The starting design is an 87-residue minibinder that rests its fourth helix on strands of the target, a family 53 starch/carbohydrate-binding module from Eubacteriales, with its N-terminal tail and the loop before that helix alongside. All structures and effects on binding described here are inferred by computation, and none has been observed experimentally.

Target sequence: MNGGKYAQYGVYCNPEVVEKGKVVNLTYEGILAQHGADRVFACIGYGPNTRWTDVSFIEMRKVGPQKFESQFAVTSKGNLNVAFKDSAGHWDNNNGQNYVFASK

Starting binder sequence: QNEISFENDEDLLREIRQAKAAFRNSPFYRAFLRRNGLSASSSSLSEEEEDEEFDRLLSSGDYGYVDPEAQYYRYLRRQLRRRLRRR

Structure prediction before any mutation:
Amino acid sequence: MNGGKYAQYGVYCNPEVVEKGKVVNLTYEGILAQHGADRVFACIGYGPNTRWTDVSFIEMRKVGPQKFESQFAVTSKGNLNVAFKDSAGHWDNNNGQNYVFASK
Amino acid sequence: QNEISFENDEDLLREIRQAKAAFRNSPFYRAFLRRNGLSASSSSLSEEEEDEEFDRLLSSGDYGYVDPEAQYYRYLRRQLRRRLRRR
Repeated sequence: MNGGKYAQYGVYCNPEVVEKGKVVNLTYEGILAQHGADRVFACIGYGPNTRWTDVSFIEMRKVGPQKFESQFAVTSKGNLNVAFKDSAGHWDNNNGQNYVFASK
Repeated sequence: QNEISFENDEDLLREIRQAKAAFRNSPFYRAFLRRNGLSASSSSLSEEEEDEEFDRLLSSGDYGYVDPEAQYYRYLRRQLRRRLRRR
């Protein structure tokens, strides 16, 4: 799919199907960035979206005026679940559904 | 992999205060209050007692929640506990 599963929200994961032990590149240019966030943090977790495991929070690197990136190794089996926050406490959680990337 | 870090306790405590406010308004906590017949505005707990209650609620394991606000607050509380153990 050109642009990825959540391209309309400015959220990209490469590769889009994740695998434990492999590195992914997460890109964010969504609503927080569009509204001028200077720092964006990714909240990531694994497994069912209703019960995350191995939750961690990563400060993303700003790579452009409205674009952030992070690279990380996938640490657990199951889908990768992601939400984002800025330094002012605003969240982008896809209206409560989060951003979910399938796993092998 | 660049996890969030805090250079001093003041920054961490300030972030915890913000995250705690967001947690109080989360769908997870509001559902918990409804299930237990409680009101968000009726607490008689001190701030410290409330912190302990939230820690217990978030660590109990089986609730399955999708609220990253609640998970962030839990994460920050864990970071604070790590710092206190290092002293």

In helix 4 of the binder, P68 sits against target A83, W91 and N93, E69 against target W91, and Q71 against target W52. Further along, binder Y72 meets target F57, K85 and W91, and binder Y75 also lies on F57. In the preceding loop, binder Y65 shares a backbone hydrogen bond with target T50, while binder V66 contacts target N49 and T50. The binder's tail places Q1 on target F72 and I4 on target F41 and F57, and the backbones of its N2 and I4 pair with target E59 and F57, respectively. From helix 1, binder E15 forms a salt bridge with target K85. All mutations below are in the binder.

The first design, D62N/Y65H/V66A/Y72N, scores below the start. It cannot be placed reliably on the target, so only the old contacts offer clues. Binder D62 has no steady partner, but alanine shortens the side chain lying on target N49 and T50, and asparagine removes the ring that meets target F57, K85 and W91. Either loss of surface could contribute.

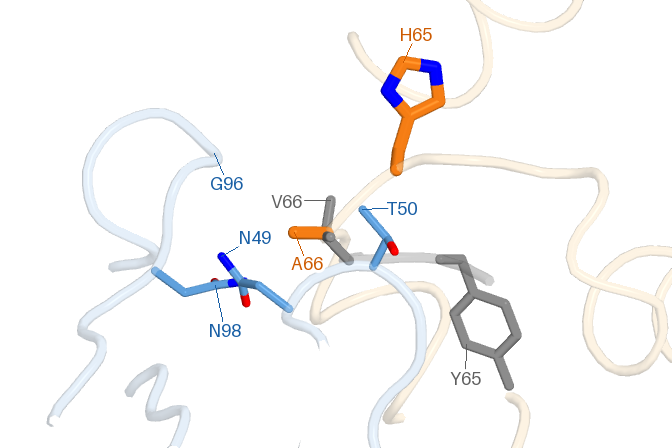
V66A and Y65H near target N49, T50, G96 and N98, with old side chains in gray, new ones in orange and target residues in blue. Here and below, any dashes link polar atoms that lie close in one sampled model; the description keeps to bonds found in a majority of the models.

Q71Y is predicted to be neutral. Where glutamine contacts target W52, tyrosine also reaches target V55 and hydrogen bonds to the W52 backbone. Meanwhile, the backbone bond between binder I4 and target F57 disappears, which may offset the gain. The starting design remains the running best.

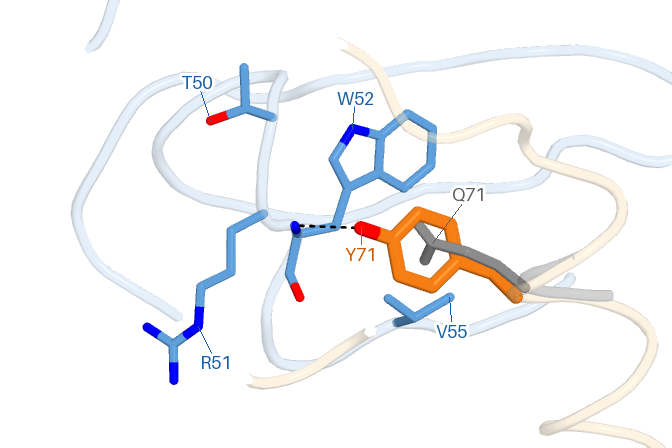
Q71Y beside target T50, R51, W52 and V55.

With V66I/E69R/Q71G, computed binding goes down, and the binder's position becomes uncertain. Isoleucine adds bulk beside target N49 and T50, arginine reverses the charge next to target W91, and glycine removes the side chain on target W52. Glycine also tends to destabilize helices, though these effects cannot be separated here.

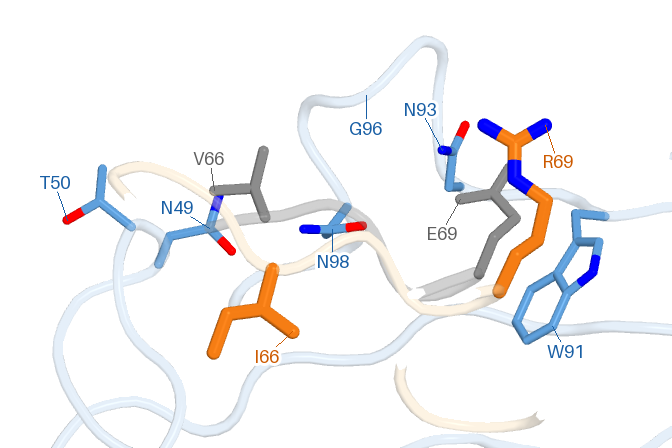
V66I and E69R with target N49, T50, W91 and N93.

E3I/P68K/E69K/Y72L is expected to hurt, and it yields no dependable model of the complex. Binder E3 only grazes target F57 and I58, whereas the other three residues all lie on target W91. Replacing a compact proline and an acid with lysines, while also removing an aromatic ring, plausibly spoils the fit around that tryptophan.

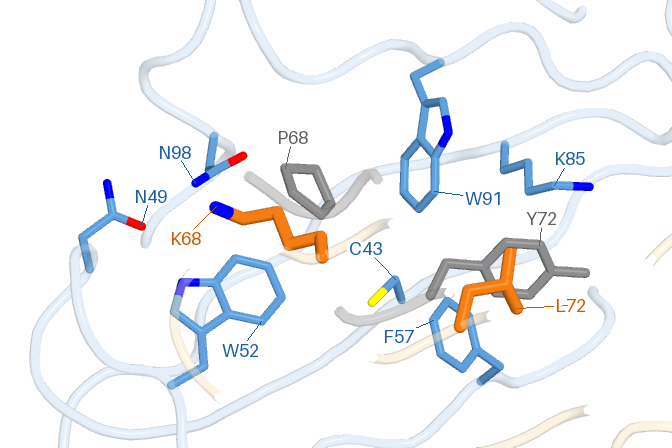
P68K and Y72L among target W52, F57, K85 and W91.

N2M/I4V/G61A/P68S is predicted to diminish binding. The new contacts are unresolved, but valine offers less surface to target F41 and F57, and serine replaces the nonpolar ring seated on target A83 and W91. These seem likelier causes than the changes at binder N2, which bonds through its backbone, or G61, which just brushes target R51.

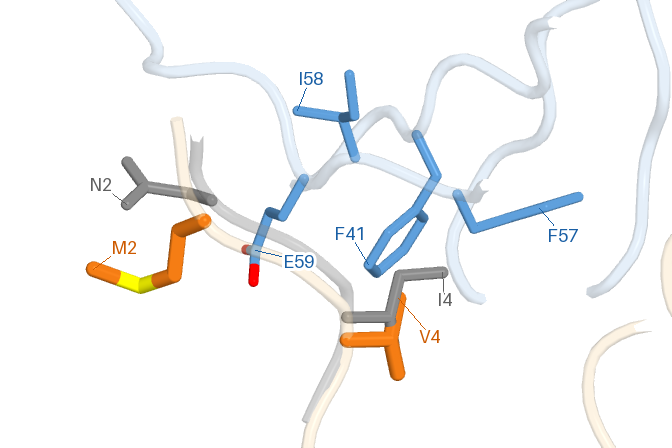
I4V and N2M alongside target F41, F57, I58 and E59.

N8S/A22S/Y65S/Q71Y is predicted to boost binding and becomes the running best. Binder Y71 again lies on target W52 and V55 and bonds to the W52 backbone. Binder S65 exchanges the old backbone link to target T50 for a hydrogen bond to the backbone of target G96, and binder V66 gains a backbone bond with target N49. Binder S22 lightly touches target G89 and W91, while S8 has no steady partner. Since Q71Y alone is neutral, the gain probably involves at least one of the serines, perhaps through a resettled loop.

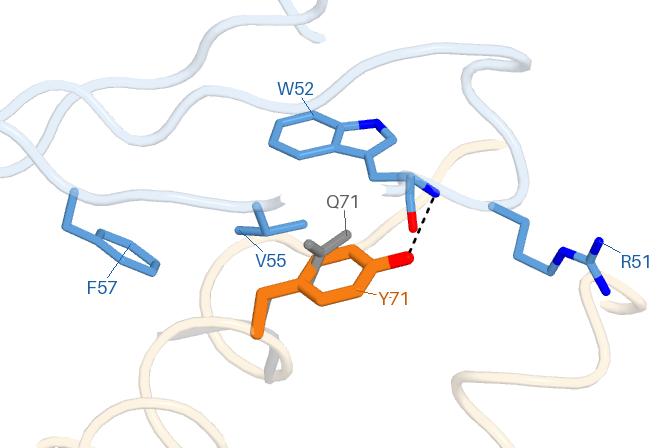
Q71Y with target R51, W52, V55 and F57.

S22E/S65F/V66L/Y71Q scores far below this new running best and has no trustworthy placement. Phenylalanine cannot make serine's side-chain bond to target G96, leucine enlarges the residue against target T50 and W52, and glutamine gives up the ring on target W52 and V55. Crowding in the loop is one possible explanation.

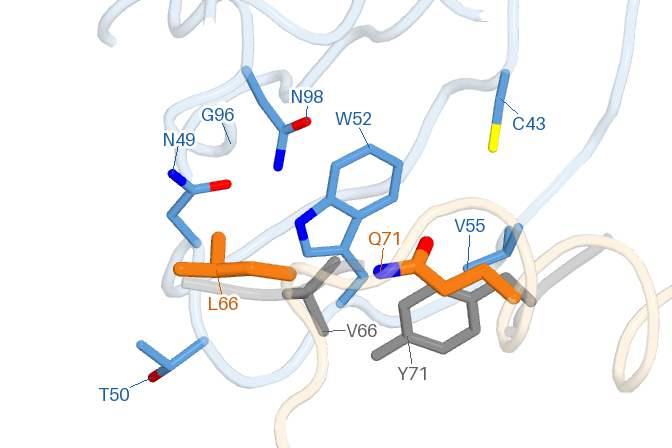
V66L and Y71Q near target N49, T50, W52, V55 and N98.

G64Q/P68V/Y72H/Y75I is predicted to be strongly deleterious. Binder G64 has only a glancing contact, but P68, Y72 and Y75 together cover target A83, W91, N93, K85 and F57. Reshaping all three probably disrupts much of the helix face, although the resulting complex is too uncertain to show how.

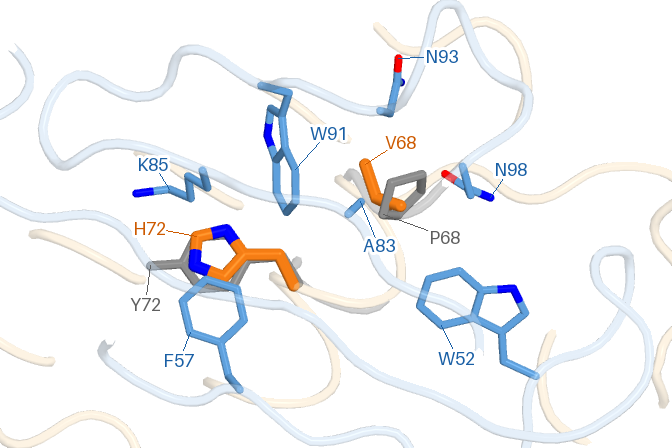
P68V and Y72H among target F57, A83, K85, W91 and N93.

With Y72L alone, computed binding goes down sharply, and the binder no longer adopts a well-defined position. Tyrosine presents a broad, flat ring to target F57, W91 and the long side chain of K85. Leucine is hydrophobic too, but shorter and branched, so this site appears to need more than a nonpolar residue.

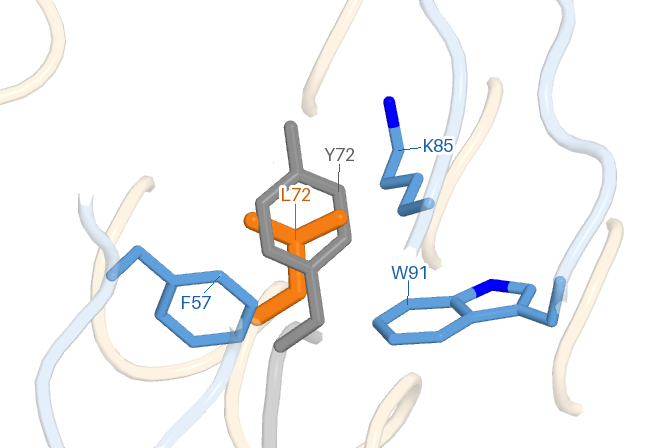
Y72L with target F57, K85 and W91.

G61E leaves computed binding about level and is not carried forward. The glycine skims target T50 and R51, whereas the glutamate bonds to R51 through its backbone, with no salt bridge appearing. Losses elsewhere may cancel this gain: binder Q1 leaves target I58, and binder S65 and V66 lose their bonds to target G96 and N49, respectively.

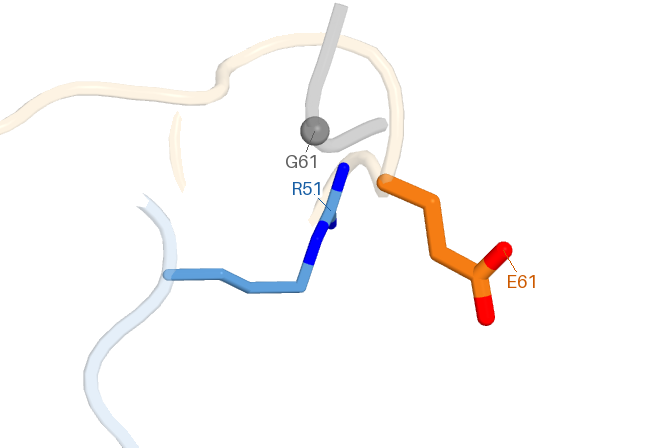
G61E beside target R51, with the old binder superimposed on the new pose.

N2D/Q18F/E69G/Y72E scores below the running best, with no reliable arrangement to inspect. Phenylalanine cannot reproduce the bond from binder Q18 to the backbone of target A88, and glycine strips a side chain from beside target W91. Glutamate replaces the ring at binder position 72, a likely contributor given the result for Y72L.

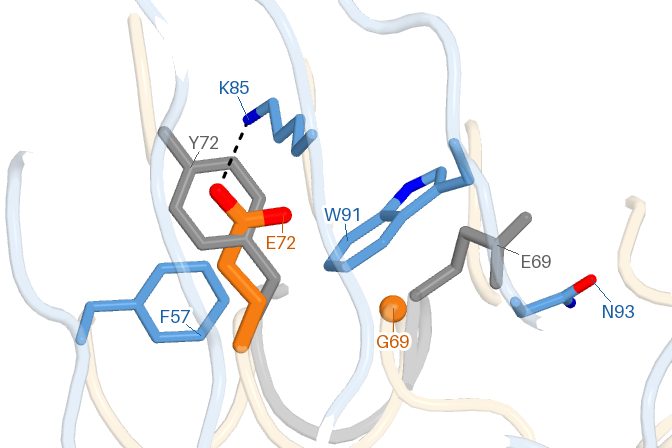
Y72E and E69G near target F57, K85, W91 and N93.

V66G is predicted to be beneficial and is carried forward. Glycine gives up valine's packing against target T50 and W52 but keeps the backbone bonds to target N49 and N98. Binder S65 also loses its bond to target G96, so the contacts alone do not explain the gain. Glycine can adopt backbone angles that are costly for valine, and it may let the loop make its remaining bonds with less strain.

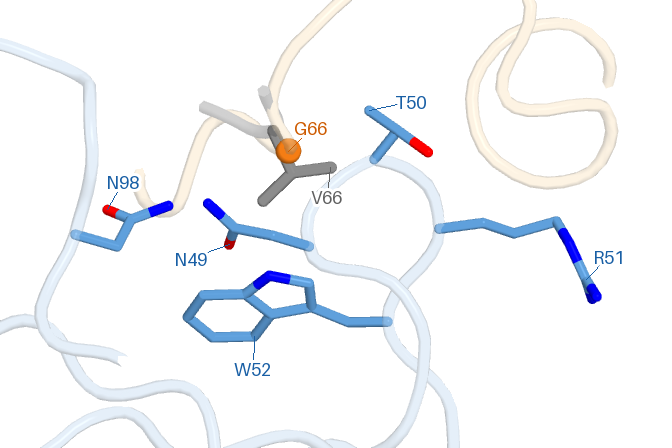
V66G with target N49, T50, W52 and N98.

On this background, I4M/L58F/Y71F is expected to hurt. Binder M4 keeps the contacts with target F41 and F57 and restores the backbone bond to F57, while binder F58 loses leucine's faint contact with target R51. Binder F71 still lies on target W52 and V55 but lacks the hydroxyl that bonds to the W52 backbone. With three simultaneous mutations, the decline cannot be assigned to that missing bond.

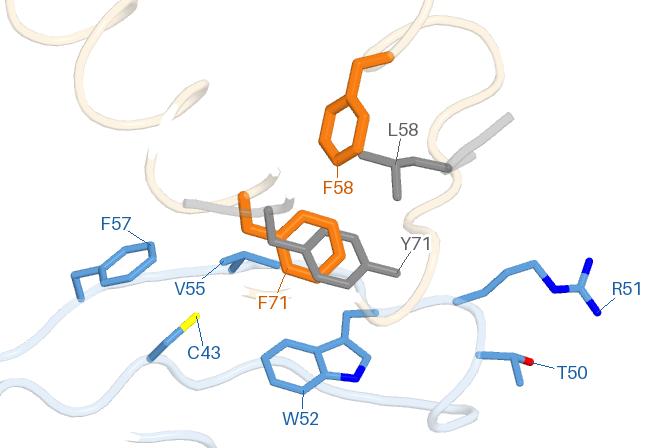
Y71F and L58F near target R51, W52, V55 and F57.

F28R scores about the same as the running best and is set aside. In helix 2, the phenylalanine has no steady target contact, whereas arginine reaches target G96 and bonds to its backbone. Binder G66 also gains a backbone bond with target T50, and binder P68 adds packing against target W52 and N98. A fuller set of contacts thus need not raise predicted affinity.

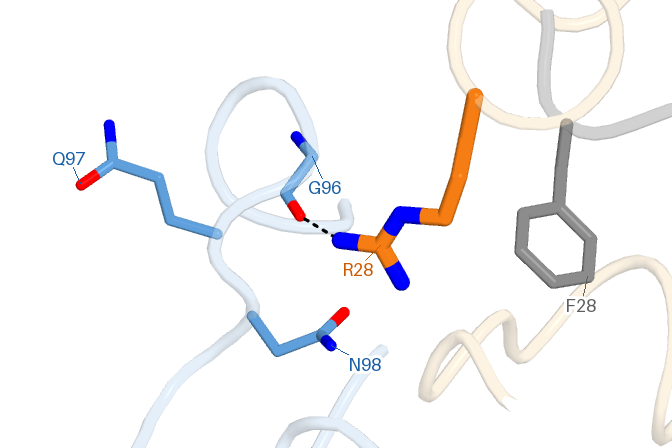
F28R beside target G96, Q97 and N98.

Y71E is predicted to diminish binding. Glutamate retains contact with target V55 but loses both the packing and the hydrogen bond at target W52, and a new contact between binder P68 and target N98 does not compensate. A charged carboxylate is probably a poor match for the nonpolar surface of a tryptophan and a valine.

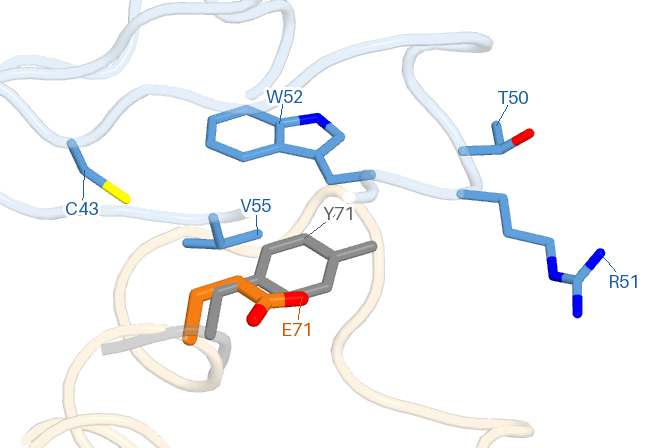
Y71E with target T50, R51, W52 and V55.

Y72L, now made in the design carrying V66G, scores far below the running best. This time the complex is resolved, and leucine touches the same target residues as tyrosine: F57, K85 and W91. The difference presumably lies in the quality of the packing, since an aromatic ring can interact with neighboring rings and a lysine in ways that leucine cannot.

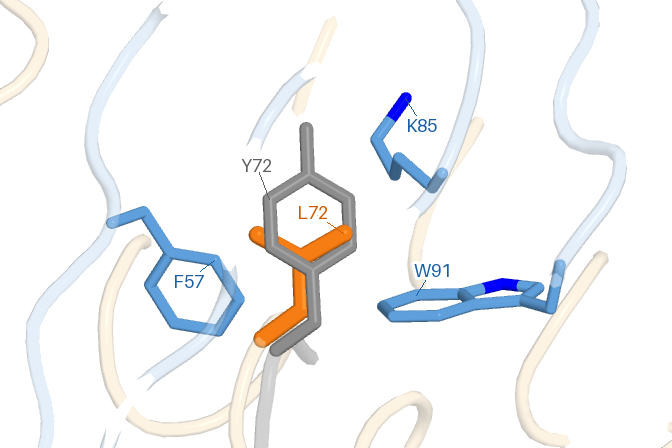
Y72L among target F57, K85 and W91.

With F28R/G64D/Y75Q, computed binding goes up, and all three mutations are kept. Binder R28 bonds to the backbone of target G96, again accompanied by the bond from binder G66 to target T50 and by binder P68 reaching target W52 and N98. Binder D64 grazes target R51 as well as T50, and binder Q75 stays on target F57 as the tyrosine did. Because F28R alone is neutral, the gain seems to require one or both of its companions. An acid near R51 could be electrostatically favorable, but that effect is not isolated.

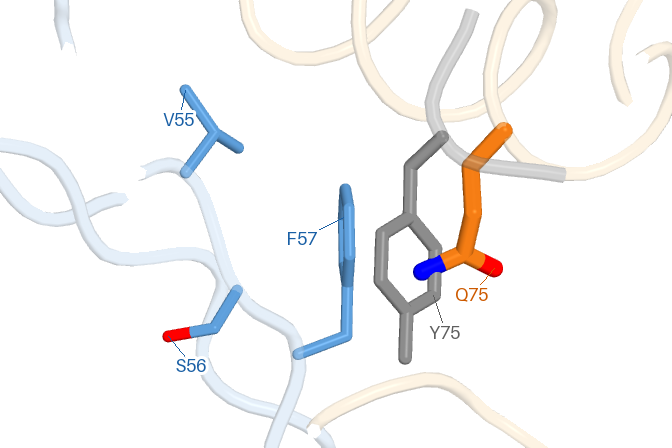
Y75Q alongside target V55, S56 and F57.

Y71L is expected to help, and this design becomes the running best. Leucine keeps the packing against target W52 and V55 without tyrosine's hydrogen bond, suggesting that nonpolar fit matters more here than the bond does. Elsewhere, binder Q18 and S22 gain bonds to the backbone of target G89, and binder P27 meets target N95. The smaller side chain may allow helices 1 and 2 to settle closer.

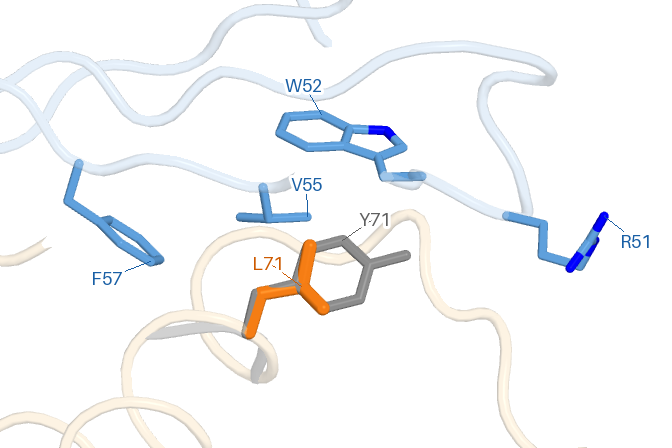
Y71L near target R51, W52, V55 and F57.

E69D is predicted to be strongly deleterious and is dropped. Glutamate lies along target W91 and hydrogen bonds to target N93. Aspartate, one methylene shorter, still touches W91 but bonds to it in place of N93, and the contacts just gained by binder Q18, S22 and P27 disappear. As the charge is unchanged, reach is the likely issue.

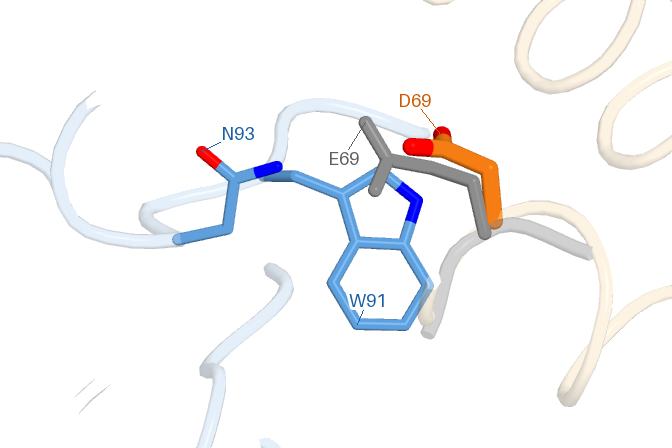
E69D with target W91 and N93.

The best design overall is therefore the one produced by Y71L, which differs from the start by N8S/A22S/F28R/G64D/Y65S/V66G/Q71L/Y75Q. It scores far above the starting design, and its interface is predicted with confidence.

Final binder sequence: QNEISFESDEDLLREIRQAKASFRNSPRYRAFLRRNGLSASSSSLSEEEEDEEFDRLLSSGDYDSGDPEALYYRQLRRQLRRRLRRR

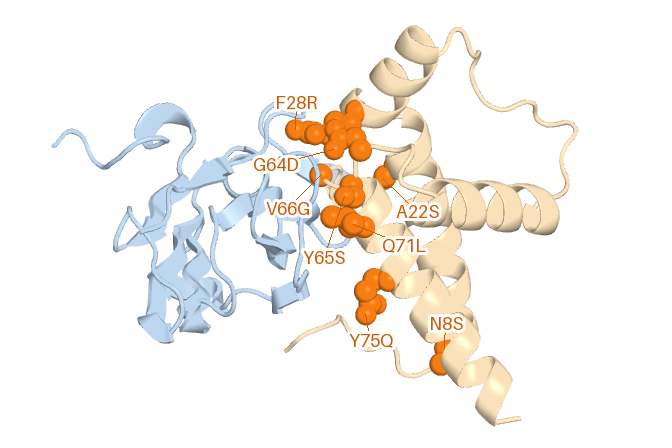
The whole final complex, with the target in pale blue, the binder in pale orange and side chains that differ from the start as orange spheres.

Against this target, the predictions favor a helix fitted closely to the aromatic residues W52, F57 and W91. The clearest preferences in the binder are tyrosine at 72, against target F57, K85 and W91, and glutamate at 69, long enough to lie on W91 and reach target N93. Binder position 71 does best with leucine on target W52 and V55. Proline at 68 sits among target C43, W52, A83, W91 and N98 and appears worth keeping, although it is only ever replaced alongside other mutations. Position 75 can accommodate glutamine in place of a ring.

In the binder loop before that helix, the predictions favor glycine at 66, accompanied in the best design by serine at 65, with their backbones bonding to target T50, W52 and N98. Supporting contacts, whose individual benefit is not established, include binder I4 on target F41 and F57, the salt bridge from binder E15 to target K85, and polar side chains at binder 18, 22 and 28 that reach the target backbone. The changes to avoid are replacing the ring at 72 with an aliphatic side chain, shortening the acid at 69 and placing a negative charge at 71. Extra bulk at 65 and 66 also looks unfavorable, though the evidence for that is less direct.